# A nanobody against the quinol monooxygenase YgiN

Our starting design is a nanobody of 126 residues that sits against YgiN, a quinol monooxygenase from Pseudomonadota, using all three CDR loops and some framework. Every structure and binding outcome we discuss is a computational estimate, and none has been measured.

Here is the target: MTIIVAGKLLLKAGMREEFIEKSIPAILLARQNKACVDFSVSPDSVDANRVNIFEQWTTEEALTKFRDSGPESDTLSMVEVVDIKEFTL

And here is the starting nanobody: QVQLQESGGGLVAAGGSLRLSCAASGNLSSFFLLGWYRQAPGKERELVASIDILGFKHYADSVKGRFTISRDNAKNTVYLAMASLKPEDTAVYYCAAVRGNGKPADFLNTDDIDYWGQGTQVTVSS

In silico complex, binder last:
């Protein structure tokens, strides 16, 4: 099974660097999981307020456990637009 | 179409504990945000706790260290474990879900929540 989570977040002006920095603990935690093929939160090359999200997981169970055990963060207040989708291949 | 149904509310003494449950009739796995909001008498509905699609958990400052949000995919259910309850926690608690549709939203406020449960009352006596 292959699960792809991909899309974008638009952030409040000036918050992108802080958002990415605060995302690093979750990225590292995800990448230590054997069921996580990849996990990235990347700045967009064109829109200064945009980050691009890509996750690839081998099982829904691992993805769900990761989401339930992820770190506490103040990042929700930084997000203005969500356009992220989950695909099962 | 997703339907959310809360349970587990009730009357509890200060310092006590409760666990709220939110059962979904639809698939919870594709939502950007799953969360609990509350509305005290005469106040606006406020975010209490959430889990997002990136794995971040968020808690209101007033509940940090006392409340824990979790989910059980097999039961299609989101939980709010509440400990060390205070009279100030008295409110109707609502389960909520956000799919994310590419439009501006303020998730700390209630304006852009896609699905709401019916609410469950929590009353904490002093």
């Amino acid at each position: 099974m292959t699960i792809i989570v991909a899309g974008k977040l638009l952030l409040k002006a000036g918050m992108r660097e802080e958002f990415i920095e605060k995302s690093i603990p979750a990225i590292l935690l995800a990448r230590q999981n054997k069921a996580c093929v990849d996990f990235s939160v990347s700045p967009d090359s064109v829109d200064a307020n945009r980050v691009n999200i890509f996750e690839q997981w081998t099982t829904e169970e691992a993805l769900t456990k990761f989401r339930d055990s992820g770190p506490e963060s103040d990042t929700l207040s930084m997000v203005e637009v969500v356009d992220i989708k989950e695909f099962t291949l | 179409q997703v339907q959310l149904q809360e349970s587990g509310g009730g009357l509890v003494a200060a310092g006590g504990s409760l666990r709220l449950s939110c059962a979904a009739s639809g698939n919870l796995s594709s939502f950007f945000l799953l969360g609990w909001y509350r509305q005290a008498p005469g106040k606006e509905r406020e975010l209490v706790a959430s889990i997002d699609i990136l794995g971040f958990k968020h808690y209101a400052d007033s509940v940090k260290g006392r409340f824990t949000i979790s989910r059980d995919n097999a039961k299609n259910t989101v939980y709010l474990a509440m400990a060390s309850l205070k009279p100030e926690d008295t409110a109707v608690y609502y389960c909520a879900a956000v799919r994310g549709n590419g439009k501006p939203a303020d998730f700390l406020n209630t304006d852009d929540i896609d699905y709401w449960g019916q609410g469950t009352q929590v009353t904490v006596s002093s």

Numbering is sequential along each chain, without an antibody scheme. CDR1 rests on the target's Leu76 and Val82. CDR2 lies along the target's stretch from Arg67 to Ser73, where binder Lys57 forms a salt bridge with Asp68. CDR3 hydrogen bonds, backbone to backbone, with a target strand at Glu80 and Val82. Each candidate is made from, and compared with, the best design so far, which we call the incumbent.

## The Ser73 loop and the Thr64 helix of the target

We begin with two replacements, F56Q and A105V. In CDR2, Phe56 lies against target Ser23, Ala26, Pro71 and Ser73; in CDR3, Ala105 makes the backbone bond to Glu80. By the model, this candidate is more likely to bind, and it becomes the incumbent. Gln56 hydrogen bonds to target Ser73 and Thr75, while Val105 keeps the backbone bond. An amide plausibly suits that hydroxyl-bearing loop, though we cannot divide the credit here.

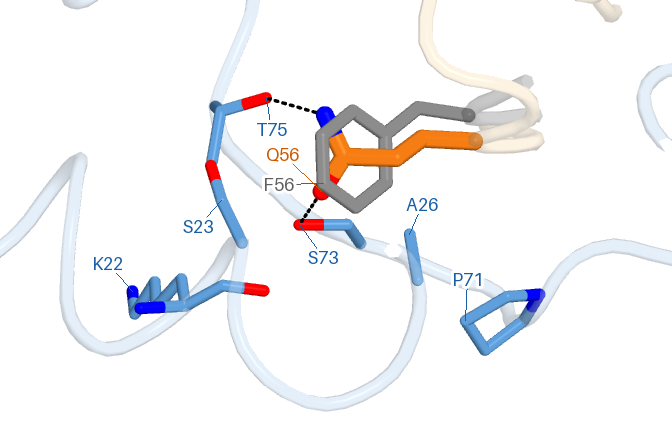
F56Q, with the old side chain in gray, the new one in orange, and target residues including Ser73 and Thr75 in blue. Throughout, dashed lines are the polar contacts of just the one model drawn; some don't hold up in repeat predictions, and the text doesn't count them.

Next is S29L in CDR1, where the serine only grazes target Arg67 and Glu86. The model finds binding less likely. Yet leucine reaches target Glu60, Leu63, Thr64 and Glu86, with a backbone hydrogen bond to Arg67. Covering acidic groups with hydrocarbon may cost more than the packing returns.

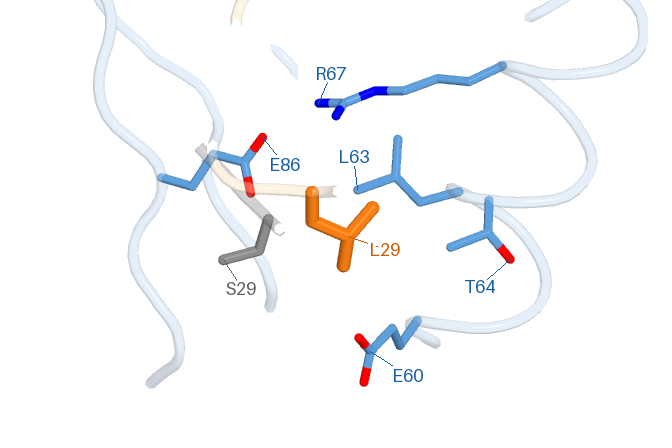
S29L beside target Glu60, Leu63, Thr64, Arg67 and Glu86.

## The target strand from Glu80 to Glu86

Now take G102A with V105L. Binder Gly102 and Val105 pair with the backbone of target Val82 and Glu80, respectively. This candidate is far less likely to bind, by the model. Both bonds survive, and Ala102 meets target Asp83 while Leu105 meets Val82. The added bulk may crowd the pairing, but either replacement could be responsible.

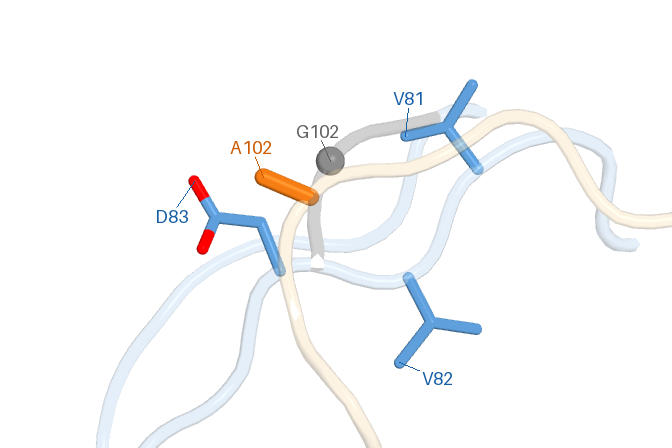
G102A alongside target Val81, Val82 and Asp83.

G102L changes only that glycine, the partner of target Val82. Again, predicted binding becomes far less likely. Like alanine, leucine keeps the bond and presses on target Asp83. I infer that this position needs the small size or backbone freedom of glycine.

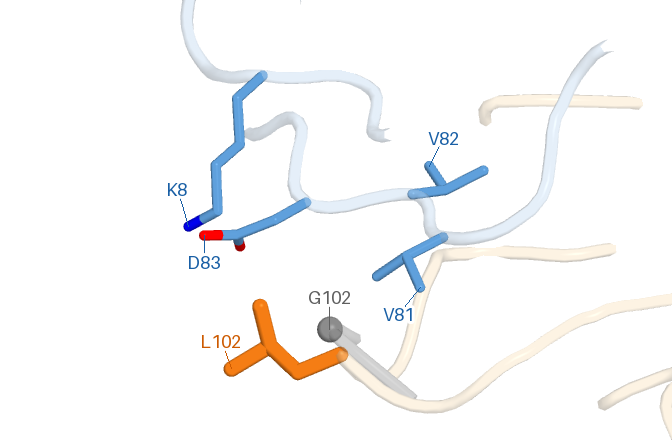
G102L with target Lys8, Val81, Val82 and Asp83.

In CDR1, F32I replaces a ring nestled against target Leu9, Val82 and Ile84. The model makes this candidate far less likely to bind. Of those partners, isoleucine retains only Val82. Hydrophobicity alone seems insufficient, since a shorter, branched side chain cannot span the same patch.

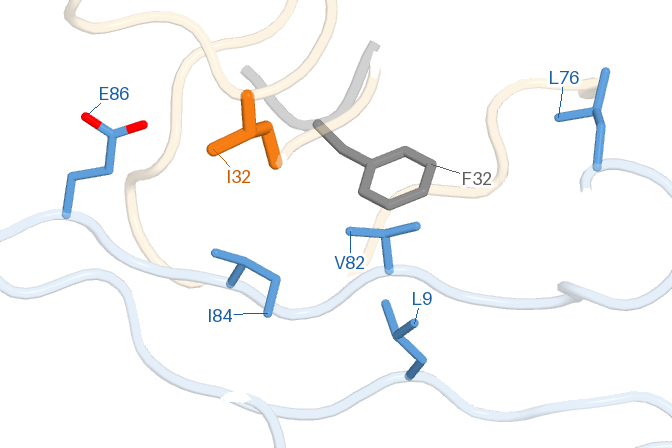
F32I among target Leu9, Leu76, Val82 and Ile84.

S29Y returns us to the serine lightly touching target Arg67 and Glu86. Binding is less likely than for the incumbent, the model says. Tyrosine finds no stable partner on the target. Taken with leucine, this suggests a site suited to something small.

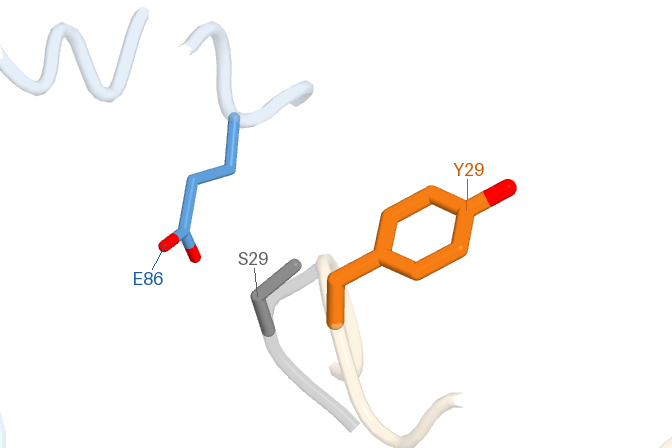
S29Y shown with target Glu86.

What about G100R, at a CDR3 glycine that just brushes target Val82? The modelled chance of binding falls. The new arginine sits near target Arg67, and CDR2 loses packing against target Val5, Phe19 and Phe39. Charge repulsion may contribute, as may giving up a flexible glycine.

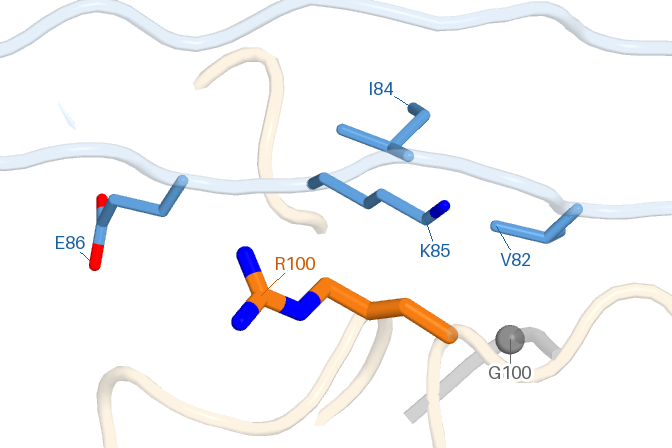
G100R beside target Val82, Ile84, Lys85 and Glu86.

## The hydrophobic surfaces around target Phe19 and Leu76

Our next candidate combines L54W and V105K. Binder Leu54 sits among the target's Phe19, Phe39, Val41 and Ile53, and Val105 pairs with target Glu80. By the model, it is about as likely to bind as the incumbent, which stays. Tryptophan keeps those partners, adding target Phe66 and a hydrogen bond to Glu55, and lysine keeps the backbone bond. Losses elsewhere, including binder Phe32 against target Leu9, may offset the gains, or the replacements may cancel each other.

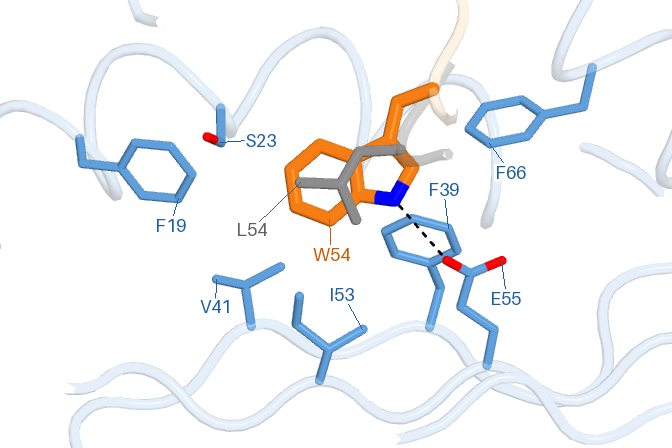
L54W among target Phe19, Phe39, Val41, Ile53, Glu55 and Phe66.

Consider L33V with V105A. Binder Leu33 leans on target Leu76, while Val105 holds the backbone of target Glu80. Here the model judges binding far less likely. Val33 scarcely reaches Leu76; Ala105 keeps its bond and touches target Val82. Poorer cover of Leu76 is a plausible cause, but we have also undone an earlier replacement.

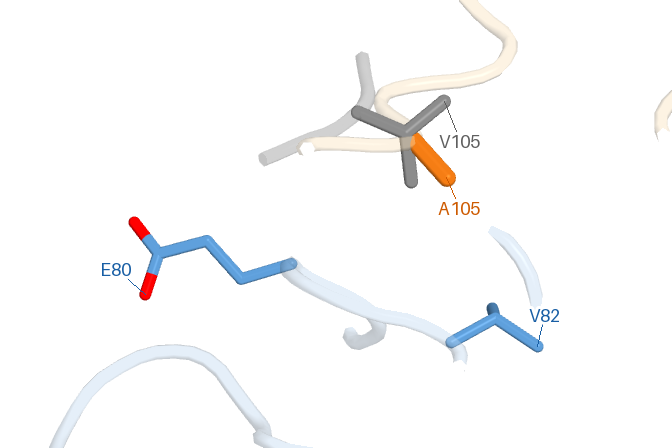
V105A with target Glu80 and Val82.

L33N and G102A together alter the leucine on target Leu76 and the glycine paired with target Val82. The result is far less likely to bind, by the model. No reliable pose emerges, so we have no new contacts to read. A polar amide may suit Leu76 poorly, and replacing Gly102 is already suspect.

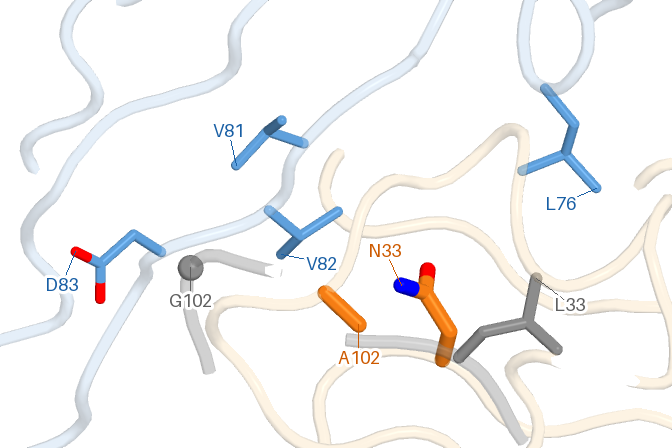
G102A and L33N, laid onto the earlier design's pose, with target Leu76, Val81, Val82 and Asp83.

Then comes F32M with I53W. Binder Phe32 covers target Leu9, Val82 and Ile84; the binder's Ile53 touches target Val5, Arg67 and Ile84, with a backbone hydrogen bond to Arg67. The model rates the pair less likely to bind. Methionine loses Leu9, while tryptophan spreads over target Leu9, Phe19, Leu76, Val79, Val82 and Ile84. The bond to Arg67 disappears, as does binder Lys57's salt bridge. Perhaps the added packing cannot repay those losses, though neither replacement is tested alone.

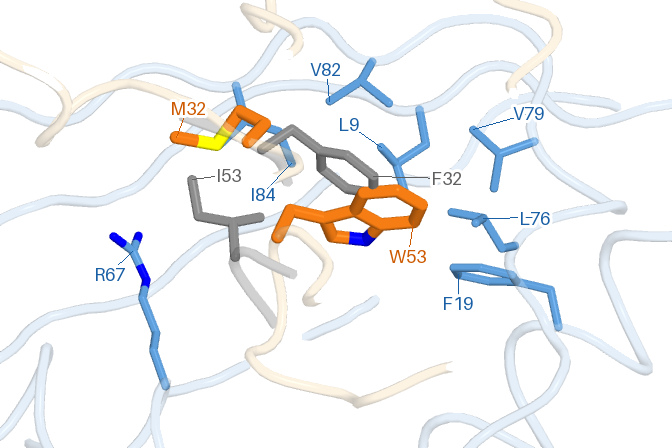
I53W and F32M amid target Leu9, Phe19, Arg67, Leu76, Val82 and Ile84.

## The charged patches at target Glu80, Arg67 and Asp68

P104R replaces a CDR3 proline with only glancing contact to target Glu80 and Val81. The predicted likelihood of binding is essentially unchanged, and we keep the proline. Arginine does form a salt bridge with Glu80, but such pairs often bring little when water competes for both charges.

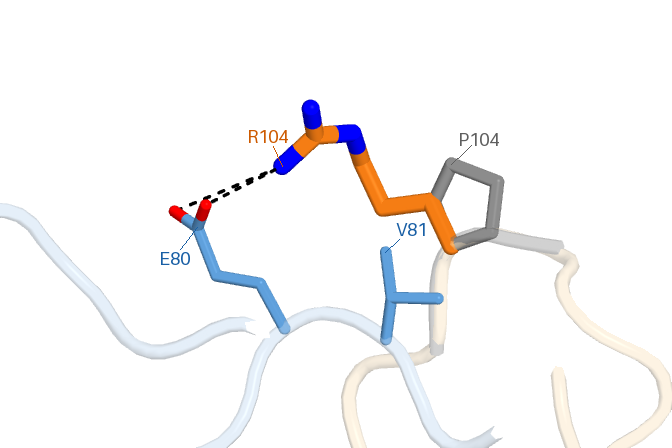
P104R next to target Glu80 and Val81.

P104Y puts an aromatic ring at the same lightly engaged position. The model again sees binding as about equally likely, so the incumbent stands. Tyrosine rests against target Glu80. With such different side chains faring alike, this position appears tolerant.

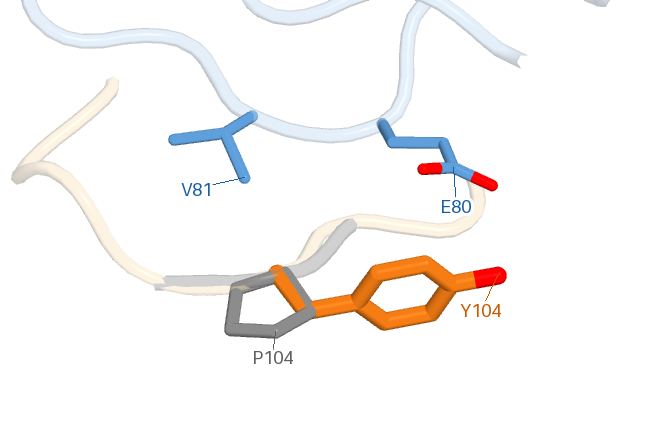
P104Y next to target Glu80 and Val81.

In CDR2, I51D puts an acid where isoleucine lies against target Arg67. This candidate comes out less likely to bind in the model. The aspartate ends up near target Asp68, and binder Lys57 loses its salt bridge to that residue. Repulsion is the likely reason: a new charge feels every neighbor, including those of its own sign.

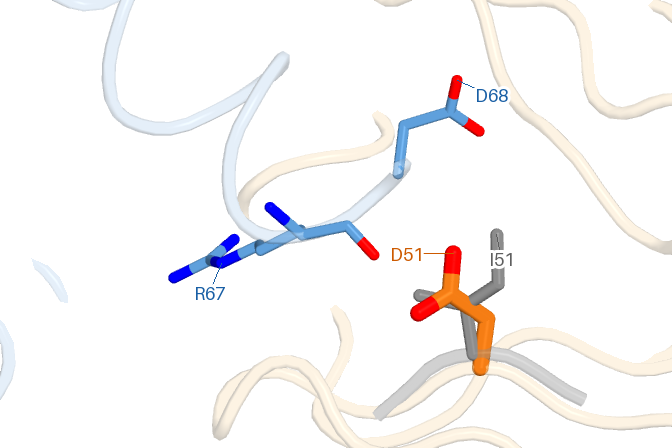
I51D with target Arg67 and Asp68.

I53Q changes the binder isoleucine that contacts target Val5, Arg67 and Ile84. By the model, binding is more likely, and this candidate becomes the incumbent. Glutamine keeps the packing and backbone bond with Arg67 but leaves Val5 and Ile84. Meanwhile, binder Gly100 gains a backbone bond to target Ile84, although binder Phe32 and Leu54 shed some packing. The benefit may be indirect, with CDR3 now able to pair farther along the strand.

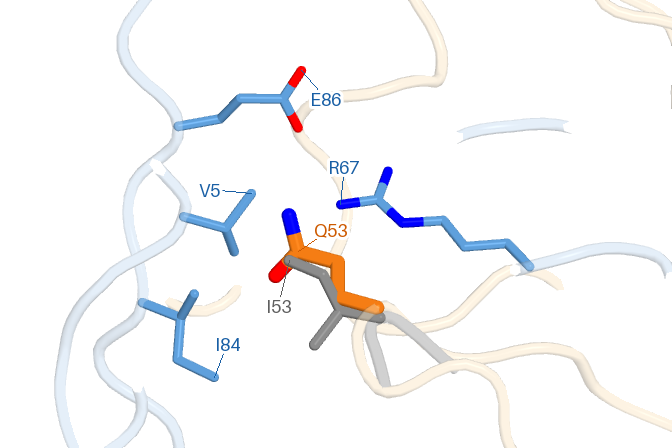
I53Q among target Val5, Arg67, Ile84 and Glu86.

## The flanks of the site, along CDR3 and CDR2

On this incumbent, V105H replaces the valine whose backbone pairs with target Glu80. The candidate is far less likely to bind, according to the model. Histidine keeps the same bond, so the contacts do not explain the result. Nor is size an obvious answer, since lysine is tolerated alongside L54W.

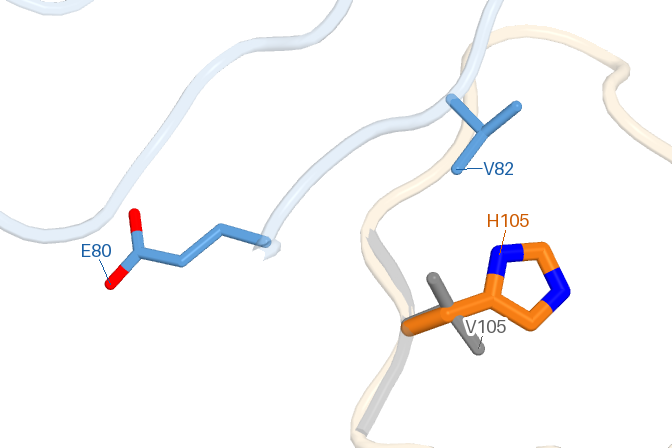
V105H beside target Glu80 and Val82.

S50Q and G55E arrive together in CDR2. Ser50 skims target Leu76, and Gly55 lies loosely beside target Ala26, Phe66, Arg67, Gly70 and Pro71. Modelled binding becomes far less likely. The nanobody cannot be placed with confidence. Longer side chains may lack room here, but we cannot say which replacement matters.

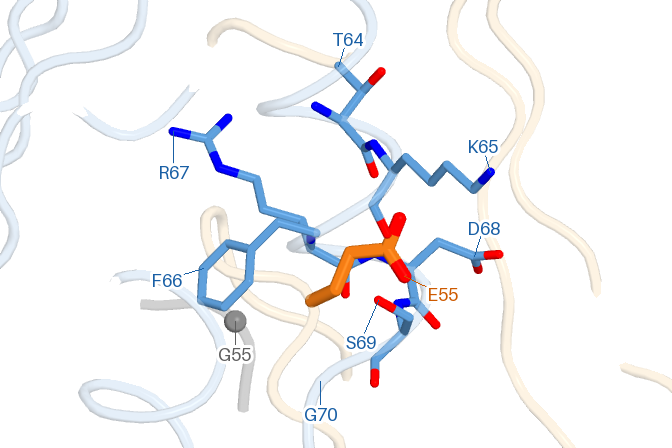
G55E, laid onto the earlier design's pose, with target residues Thr64 through Gly70.

With Q56Y, we exchange the glutamine that touches and hydrogen bonds to target Ser73. The model considers this less likely to bind. Tyrosine recovers the original phenylalanine's contacts and bonds to the backbone of target Lys22 and Ser23. However, the Ser73 hydrogen bond goes, along with the salt bridge from binder Lys64 to target Glu72. This supports the idea that an amide suits the site better than a ring.

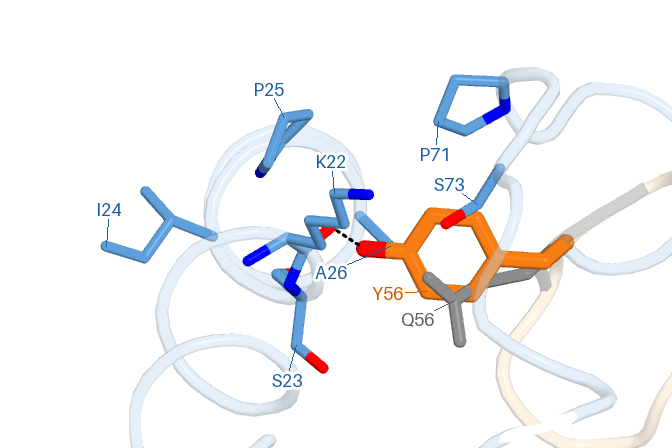
Q56Y with target Lys22, Ser23, Ala26, Pro71 and Ser73.

G100L replaces the glycine now paired with target Ile84. Binding is far less likely, by the model. The pose shifts: Leu100 pairs with target Glu86 instead, and binder Phe32 comes away from target Val82 and Ile84. Together with G100R, this suggests that a large side chain here, charged or neutral, disturbs the fit.

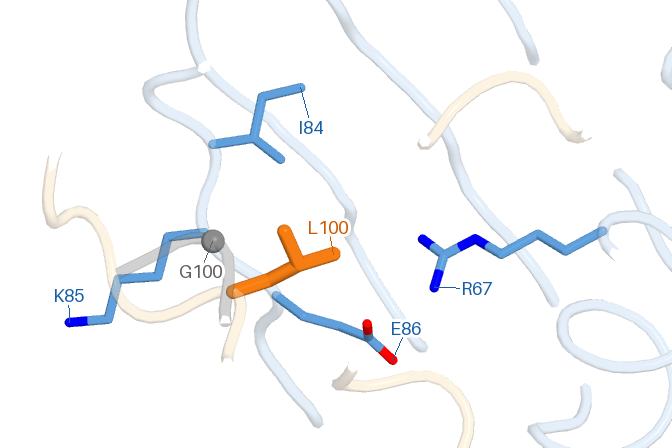
G100L, with the old binder laid onto the new pose, near target Arg67, Ile84, Lys85 and Glu86.

## The interface as a whole

The best design carries I53Q, F56Q and A105V. By the model, it is far more likely to bind than the starting design, and its interface is predicted with confidence.

Here is its sequence: QVQLQESGGGLVAAGGSLRLSCAASGNLSSFFLLGWYRQAPGKERELVASIDQLGQKHYADSVKGRFTISRDNAKNTVYLAMASLKPEDTAVYYCAAVRGNGKPVDFLNTDDIDYWGQGTQVTVSS

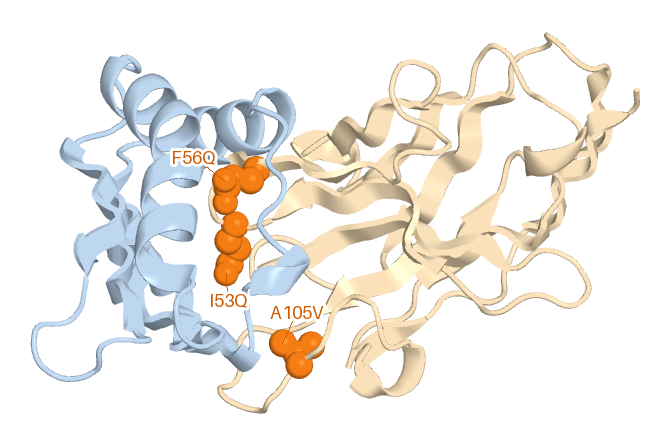
The final complex, with the target in pale blue, the binder in pale orange, and the side chains changed by I53Q, F56Q and A105V as orange spheres.

So what does this target want? The predictions favor a CDR3 that pairs its backbone with target Glu80, Val82 and Ile84, with glycine at binder positions 100 and 102. They prefer valine to histidine at 105 and leave latitude at 104. In CDR1, they favor a small serine at 29, an aromatic ring at 32 over target Val82 and Ile84, and probably leucine at 33 against target Leu76.

In CDR2, they favor glutamines at 53 and 56, facing target Arg67 and Ser73, with isoleucine at 51 and a hydrophobic residue at 54. Binder Lys57 is never replaced, but its salt bridge to target Asp68 looks worth preserving. The predictions argue against an acid near Asp68, bulk at 29 or the CDR3 glycines, and a ring at 56. Extra contacts alone are a poor guide, because several candidates gain them and are still predicted less likely to bind.